Biochemist: The target is a bacterial Rieske domain-containing protein, and the site mixes exposed aromatic and aliphatic groups with charged ones. How does a small helical binder cover the greasy parts without stranding a charge?

Target: MKPYKVCKVEDLKSGERKLLTIEGRNIGLFNVKGKYTAIKNSCPHQGAPLCEGRVEGMTVVKKNRELEYIRDGEILRCPWHGWEFDLLNGNSIFNPLKCRTKAYKVTIEKDPVETYPVTIENEYIFVHI

Starting minibinder, 63 residues: NDEEERYREMLMIRFLRILRENGALEQLAIAAKERGISPTPEGMTDEQAEIYLEVLYEVAEAI

Predicted structure:
């Protein structure tokens, strides 16, 4: 992998993103509450420009069966068909295999989006490809 | 178990949102009928709910 200098840390504030092309690859660099993540700008569903989508939270079902909205600013929603991905790790939120028997709870995440390592050196952000 | 049921319900909510927003509820009704289950999530056994999620995923992936 080779590091590519993107911008200064101060130029990418929490909740912001930069859409990049590095070595012919379309990449979104996100600041997610102080954590920097770089993901492929292509939805594994149909190839939509994923990183142009909305960043939201997610609805979960509480123990009392009421709905709760959590993780605002951490979930990337594909602009074409609304598939949702965890910005922190690239995993899909939609994984029906986790809903089967107990064995399915520990099985492979389906259709993740590709992520790239991000480092910070001398107040500059680097994406590694 | 209760955690698994809540996770399934969360996924149903999210997949139904996808299908509704993409005008695919008719496709859901057709696919559910082919599997012998209701296209609505009310009153399902755990077995029916698992099949329902498979159908939701199949329809969502095909759009």
């Amino acid at each position: 992998m080779k590091p590519y200098k993107v911008c200064k840390v101060e130029d990418l504030k929490s909740g912001e993103r930069k859409l990049l092309t590095i070595e012919g690859r379309n990449i979104g660099l996100f600041n997610v509450k102080g954590k920097y993540t770089a993901i492929k700008n292509s939805c594994p569903h149909q190839g939509a420009p994923l990183c142009e989508g909305r960043v939201e939270g997610m609805t979960v079902v509480k123990k009392n069966r009421e709905l709760e909205y959590i993780r605002d600013g951490e979930i990337l929603r594909c602009p074409w068909h609304g598939w949702e991905f965890d910005l922190l790790n690239g995993n899909s939120i939609f994984n029906p295999l986790k809903c089967r028997t107990k064995a399915y709870k520990v099985t492979i995440e389906k259709d993740p989006v590709e992520t790239y390592p991000v480092t910070i050196e001398n107040e500059y952000i680097f994406v590694h490809i | 178990n209760d955690e698994e049921e809540r996770y399934r319900e969360m996924l149903m909510i999210r997949f139904l949102r996808i299908l509704r927003e993409n005008g695919a509820l008719e496709q859901l009704a057709i696919a559910a009928k082919e599997r012998g289950i209701s296209p609505t999530p009310e009153g399902m056994t755990d077995e029916q709910a698992e099949i329902y999620l498979e159908v939701l995923y199949e329809v969502a992936e095909a759009i």

Structural biologist: Each round edits the parent, the best design so far. All structures and binding outcomes here are computed, not measured.

Biochemist: First comes Glu9Val, in the binder's first helix, where the glutamate rests against target Val61. How does affinity compare?

Structural biologist: Predicted affinity is roughly unchanged, so the parent stays. Valine meets the same residue, suggesting that this contact needs no charge.

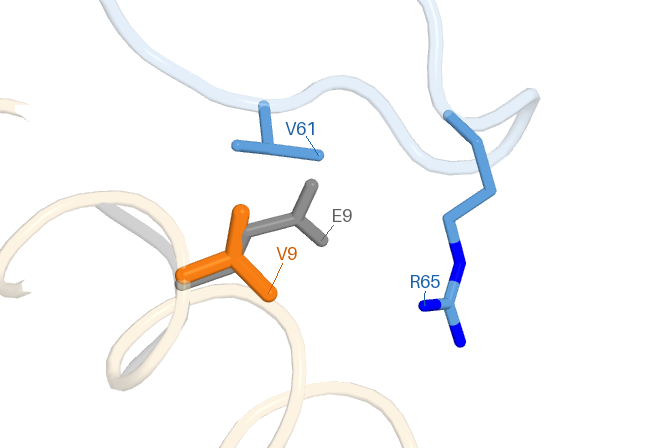
Glu9Val near target Val61 and Arg65, with the old side chain gray, the new one orange and target residues blue. Here and below, any dashes link polar atoms that lie close in one sampled model; only those that persist from model to model count as bonds in the text.

Biochemist: Glu3Lys reverses a first-helix charge that has no steady target contact. Does it loosen the hold?

Structural biologist: No, the modelled hold is about the same, and the edit is dropped. Lysine finds no steady partner either.

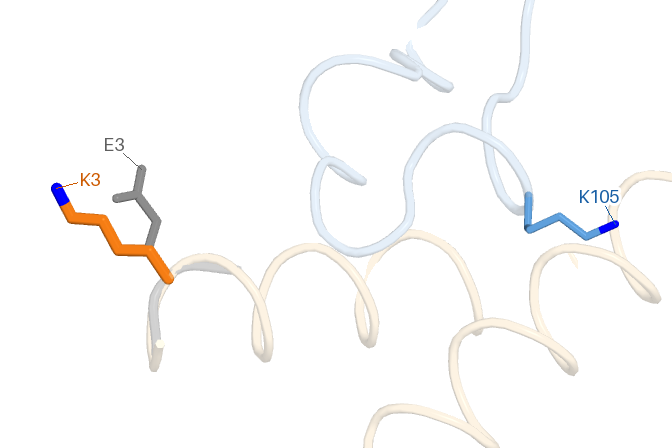
Glu3Lys, shown with target Lys105.

Biochemist: Glu5Asp and Glu50Asp come together. Glu5 forms a salt bridge with target Arg65, and Glu50, in the third helix, leans on target Arg100. Is binding more or less favourable?

Structural biologist: It is essentially unaffected in the prediction, and neither is kept. The shorter Asp5 only grazes Arg65, while Asp50 shifts to target Thr101. That salt bridge may be dispensable.

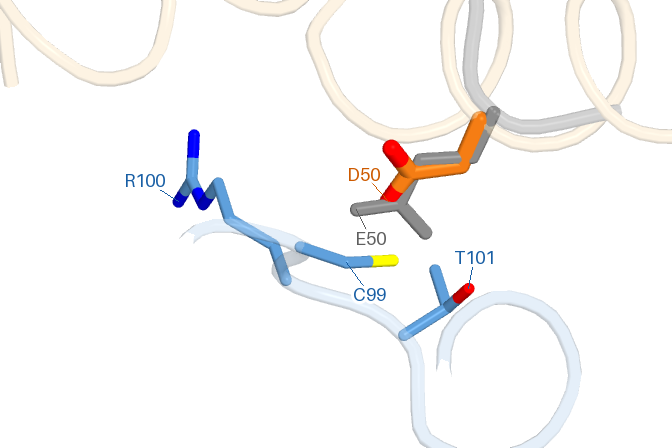
Glu50Asp beside target Cys99, Arg100 and Thr101.

Biochemist: Tyr7Gln replaces a first-helix ring lying against target Lys98 and Cys99. Does recognition improve?

Structural biologist: Yes, predicted recognition improves, and this becomes the parent. Gln7 merely brushes target Tyr104, and binder Arg14 loses its salt bridge to target Glu84, so the contacts don't explain the gain.

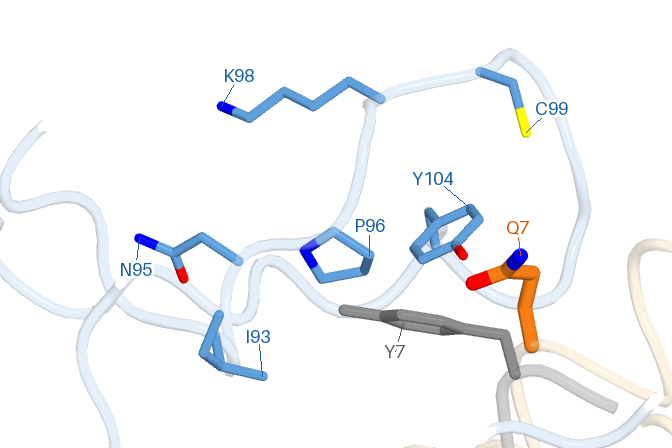
Tyr7Gln near target Lys98, Cys99 and Tyr104.

Biochemist: Next are Arg6Gln and Arg17Ala, both in the first helix. Arg6 lies along target Val61, Lys63 and Arg65. Arg17 pairs with target Glu56 and Glu84, close to the like charge of target Arg77. What happens to affinity?

Structural biologist: Predicted affinity is far lower, and the parent stands. The binder can no longer be placed with confidence. Losing Arg6's long contact surface or Arg17's salt bridges could be responsible, but the pair can't be separated.

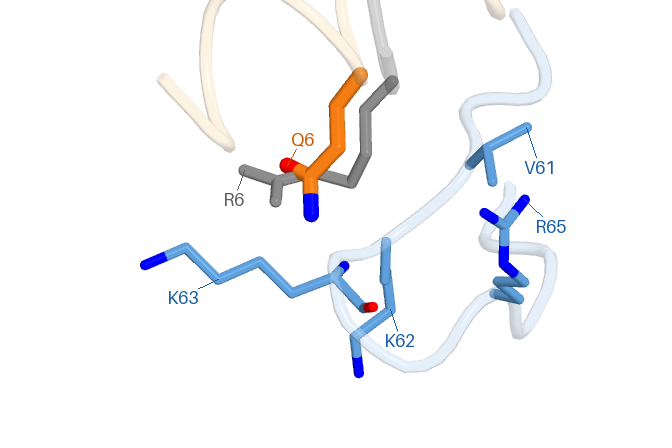
Arg6Gln with target Val61, Lys62, Lys63 and Arg65.

Biochemist: Now Ile18Met with Ala32Ser. Ile18, in the first helix, touches target Gly82, Trp83 and Phe94; Ala32, in the second, has no steady contact. Does the hold loosen?

Structural biologist: No, it is predicted to tighten, and both carry forward. Met18 keeps Trp83 and Phe94, while Ser32 stays off the interface. Flexible methionine may fit those rings better, though neither edit is tested alone.

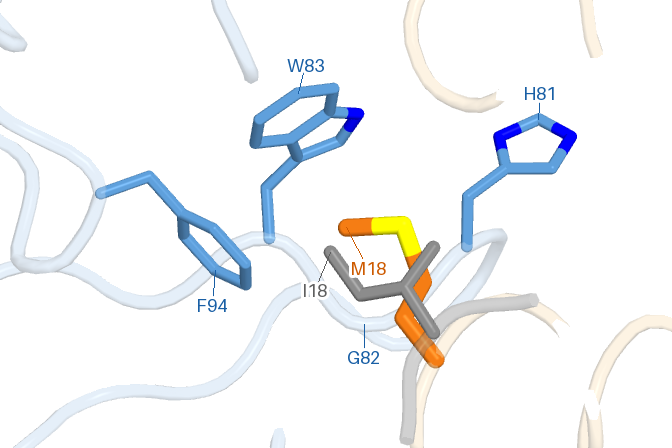
Ile18Met beside target Gly82, Trp83 and Phe94.

Biochemist: Met10Phe puts a ring where the first helix meets target Val60 and Val61. How do the energetics respond?

Structural biologist: Computed binding becomes less favourable, so methionine stays. Phe10 reaches target Met58, Thr59, Val60 and Ile93, but binder Arg14 loses Ile93. The rigid ring may crowd its neighbour despite touching more of the target.

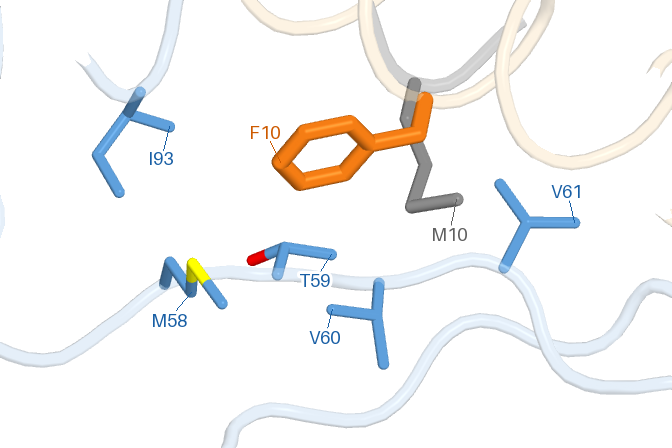
Met10Phe among target Met58, Thr59, Val60, Val61 and Ile93.

Biochemist: Glu4Arg changes a first-helix residue resting on target Cys99. Is recognition better?

Structural biologist: No, modelled recognition is about the same, and the parent is retained. Arg4 keeps Cys99, adds target Thr101 and hydrogen-bonds to the backbone of target Arg100. Exposed hydrogen bonds often do little more than replace those to water.

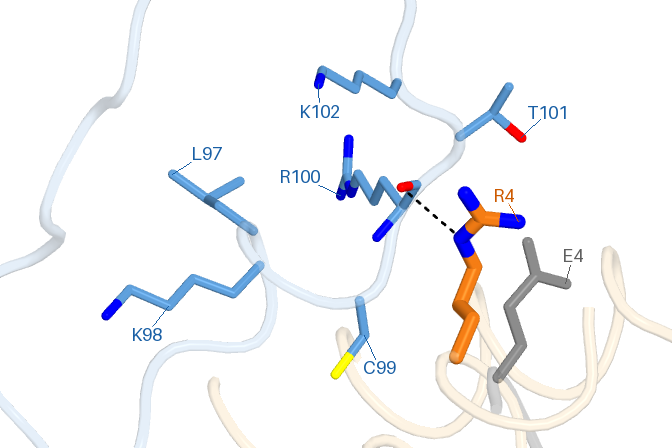
Glu4Arg near target Cys99, Arg100 and Thr101.

Biochemist: Glu61Trp is in the third helix. The glutamate has a backbone hydrogen bond to target His45 and a salt bridge with target Lys110. How does affinity compare?

Structural biologist: Predicted affinity is higher, giving a new parent. Trp61 keeps the backbone bond and spreads over target Pro44, His45, Trp83 and Asp111. Burying that surface under a broad indole probably outweighs the lost ion pair.

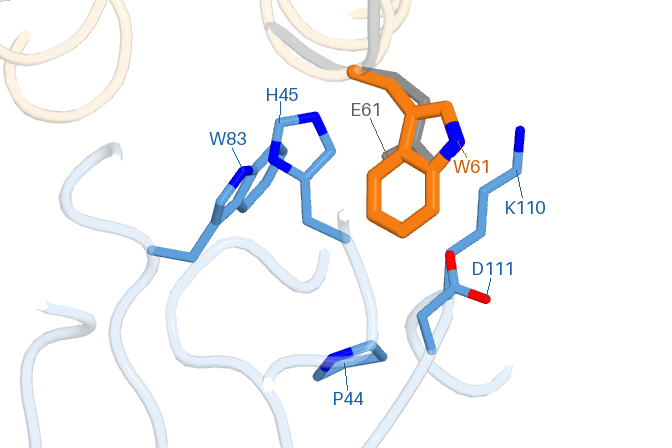
Glu61Trp with target Pro44, His45, Trp83, Lys110 and Asp111.

Biochemist: Phe15Tyr adds a hydroxyl to the first-helix ring that sits against target Trp83 and Phe94. Does the grip weaken?

Structural biologist: No, the predicted grip is comparable, and Phe15 remains. Tyrosine keeps both contacts and hydrogen-bonds to the Phe94 backbone, which apparently just repays the cost of dehydrating the hydroxyl.

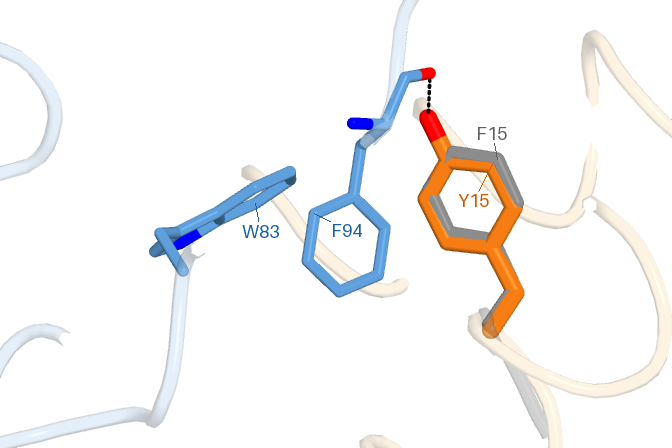
Phe15Tyr beside target Trp83 and Phe94.

Biochemist: What about Phe15Lys, at that same contact with Trp83 and Phe94? How favourable is binding?

Structural biologist: Far less favourable in the prediction, so it is dropped. Lys15 touches Phe94 but loses Trp83, and binder Arg14 loses its hydrogen bond to the target's Thr59 backbone. A charged chain is probably a poor cover for this aromatic patch.

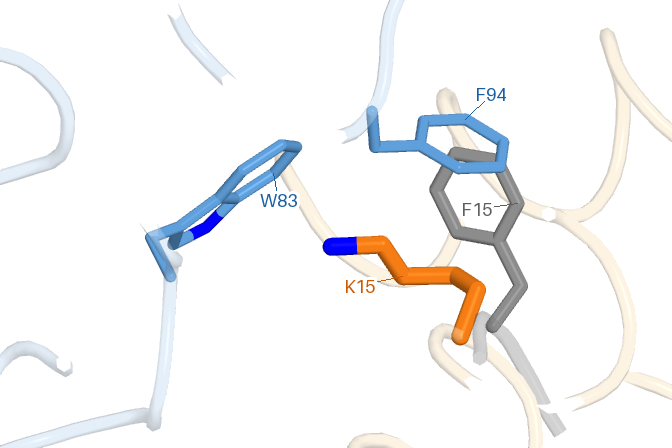
Phe15Lys beside target Trp83 and Phe94.

Biochemist: Now Glu9Asp with Glu50Asp. Glu9 touches target Val61, and Glu50 only skims target Lys98 and Arg100. Does recognition improve?

Structural biologist: No, predicted recognition is essentially unaffected, and neither carries forward. Asp9 forms a salt bridge with target Arg65, and Asp50 hydrogen-bonds to target Thr101. Again, new polar contacts seem to buy little.

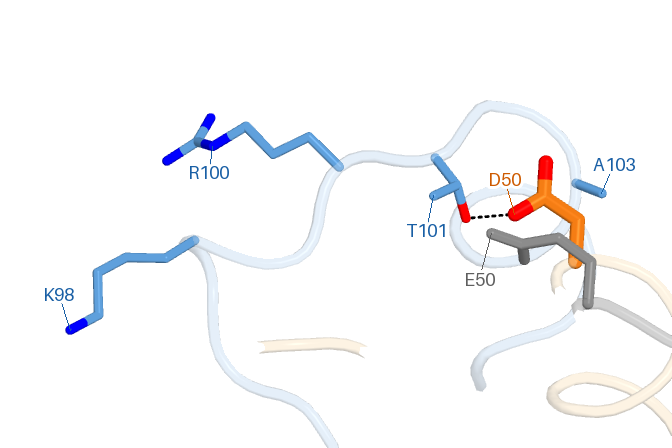
Glu50Asp near target Lys98, Arg100 and Thr101.

Biochemist: Glu4Arg returns, paired with Ser38Gly in a binder loop. Neither old residue has a steady target contact in this parent. What of affinity?

Structural biologist: It is predicted to be higher, and both join the parent. Arg4 hydrogen-bonds to the backbone of target Pro96 and lies against target Arg100, while Gly38 stays off the interface. Glu4Arg alone was neutral in an earlier parent, so the gain could reflect its new setting, glycine's backbone freedom, or both.

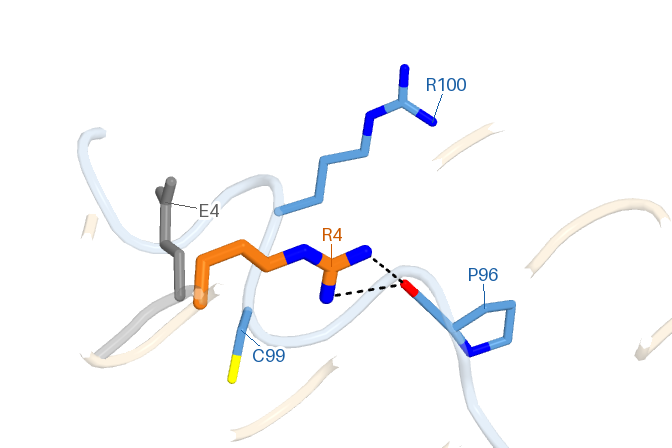
Glu4Arg with target Pro96, Cys99 and Arg100.

Biochemist: Phe15Met offers an uncharged chain in place of the ring against target Trp83 and Phe94. Does the hold loosen?

Structural biologist: Yes, the modelled hold loosens, and Phe15 stays. Like lysine, methionine keeps Phe94 and loses Trp83, and Arg14's hydrogen bond to Thr59 goes again. Only phenylalanine and tyrosine span both target rings, so hydrophobicity alone seems insufficient.

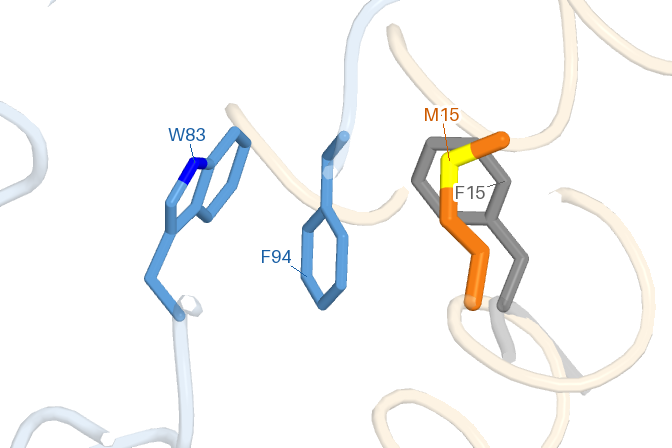
Phe15Met beside target Trp83 and Phe94.

Biochemist: Trp61Leu shrinks the side chain covering target Pro44, His45, Trp83 and Asp111. How does that affect the energetics?

Structural biologist: Predicted binding is less favourable, so tryptophan is retained. Leu61 keeps only Trp83 and the backbone bond to His45, which supports the idea that the indole's breadth matters.

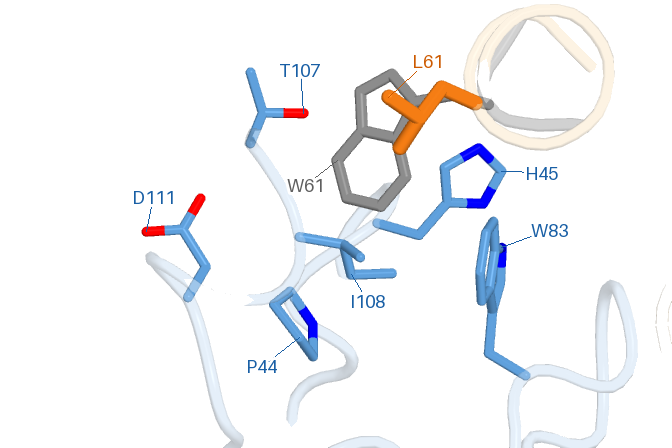
Trp61Leu among target Pro44, His45, Trp83 and Asp111.

Biochemist: Ile63Met alters the binder's C-terminal residue, which touches target His81. Is the target better recognised?

Structural biologist: No, computed recognition is about level, and the parent is unchanged. Methionine makes the same contact, so either nonpolar chain appears adequate.

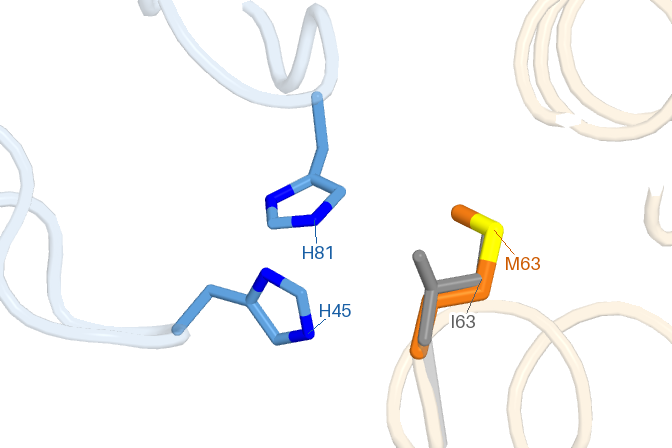
Ile63Met near target His45 and His81.

Biochemist: Now Glu5Asp with Tyr57Lys. Glu5 pairs with target Arg65. Tyr57, in the third helix, contacts target Trp83, Pro96 and Lys110 and hydrogen-bonds to target Asp111. Where does affinity go?

Structural biologist: Predicted affinity falls a long way, and both are dropped. Asp5 hardly reaches Arg65, and Lys57 gives up all the tyrosine's partners, only grazing target Asn95. Glu5Asp was tolerated in an earlier pair, so suspicion falls on position 57, though this round doesn't isolate it.

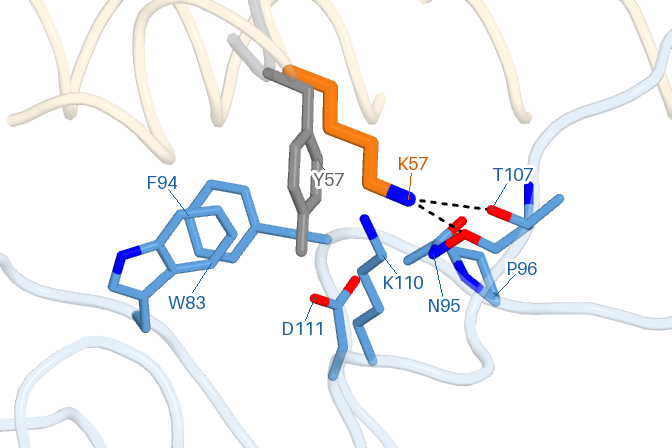
Tyr57Lys with target Trp83, Asn95, Pro96, Lys110 and Asp111.

Biochemist: And Tyr57Met alone, replacing the same ring and its hydrogen bond to target Asp111? Does the hold loosen?

Structural biologist: Yes, the predicted hold is far looser, so Tyr57 stays. Met57 touches only target Ile108. Binder Arg4 also loses target Pro96 and Arg100, and binder Trp61 loses target Pro44. The tyrosine probably helps seat the wider interface, though these edits don't separate ring from hydroxyl.

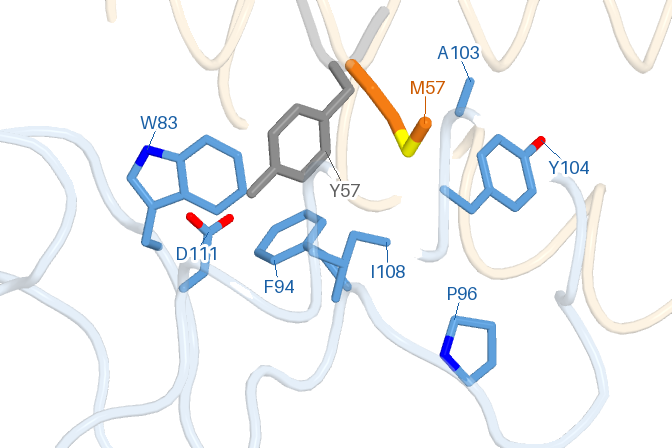
Tyr57Met with target Trp83, Pro96, Ile108 and Asp111.

Biochemist: Which design comes out best overall?

Structural biologist: The one carrying Glu4Arg, Tyr7Gln, Ile18Met, Ala32Ser, Ser38Gly and Glu61Trp. It is predicted to bind far better than the start, with a confidently modelled interface.

Final sequence: NDERERQREMLMIRFLRMLRENGALEQLAIASKERGIGPTPEGMTDEQAEIYLEVLYEVAWAI

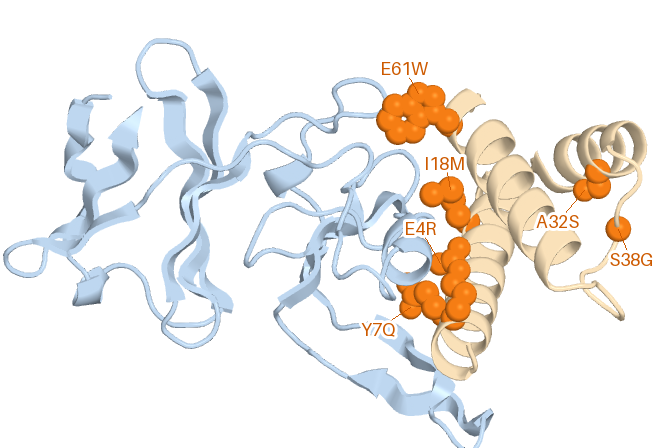
The whole final complex, with the target pale blue, the binder pale orange and the side chains that differ from the start as orange spheres.

Biochemist: So what does this target want from a binder?

Structural biologist: The predictions favor aromatic cover around the target's Trp83 and Phe94. That means phenylalanine or tyrosine at binder position 15 to span both rings, tyrosine at 57 reaching target Pro96 and Asp111, and tryptophan at 61 extending to target Pro44 and His45. Methionine fits alongside at 18, though its own contribution is unresolved.

Along the first helix, they favor methionine over phenylalanine at 10 and glutamine over tyrosine at 7. Binder Arg14 bonds to the target's Thr59 backbone and Glu84 in the final model, but is never edited. Binder positions 3, 5, 9, 50 and 63 tolerate the changes tried, and extra polar contacts there bring no clear predicted gain. The things to avoid are removing Arg6 and Arg17 together, and trading the rings at 15, 57 or 61 for flexible or smaller chains, even hydrophobic ones.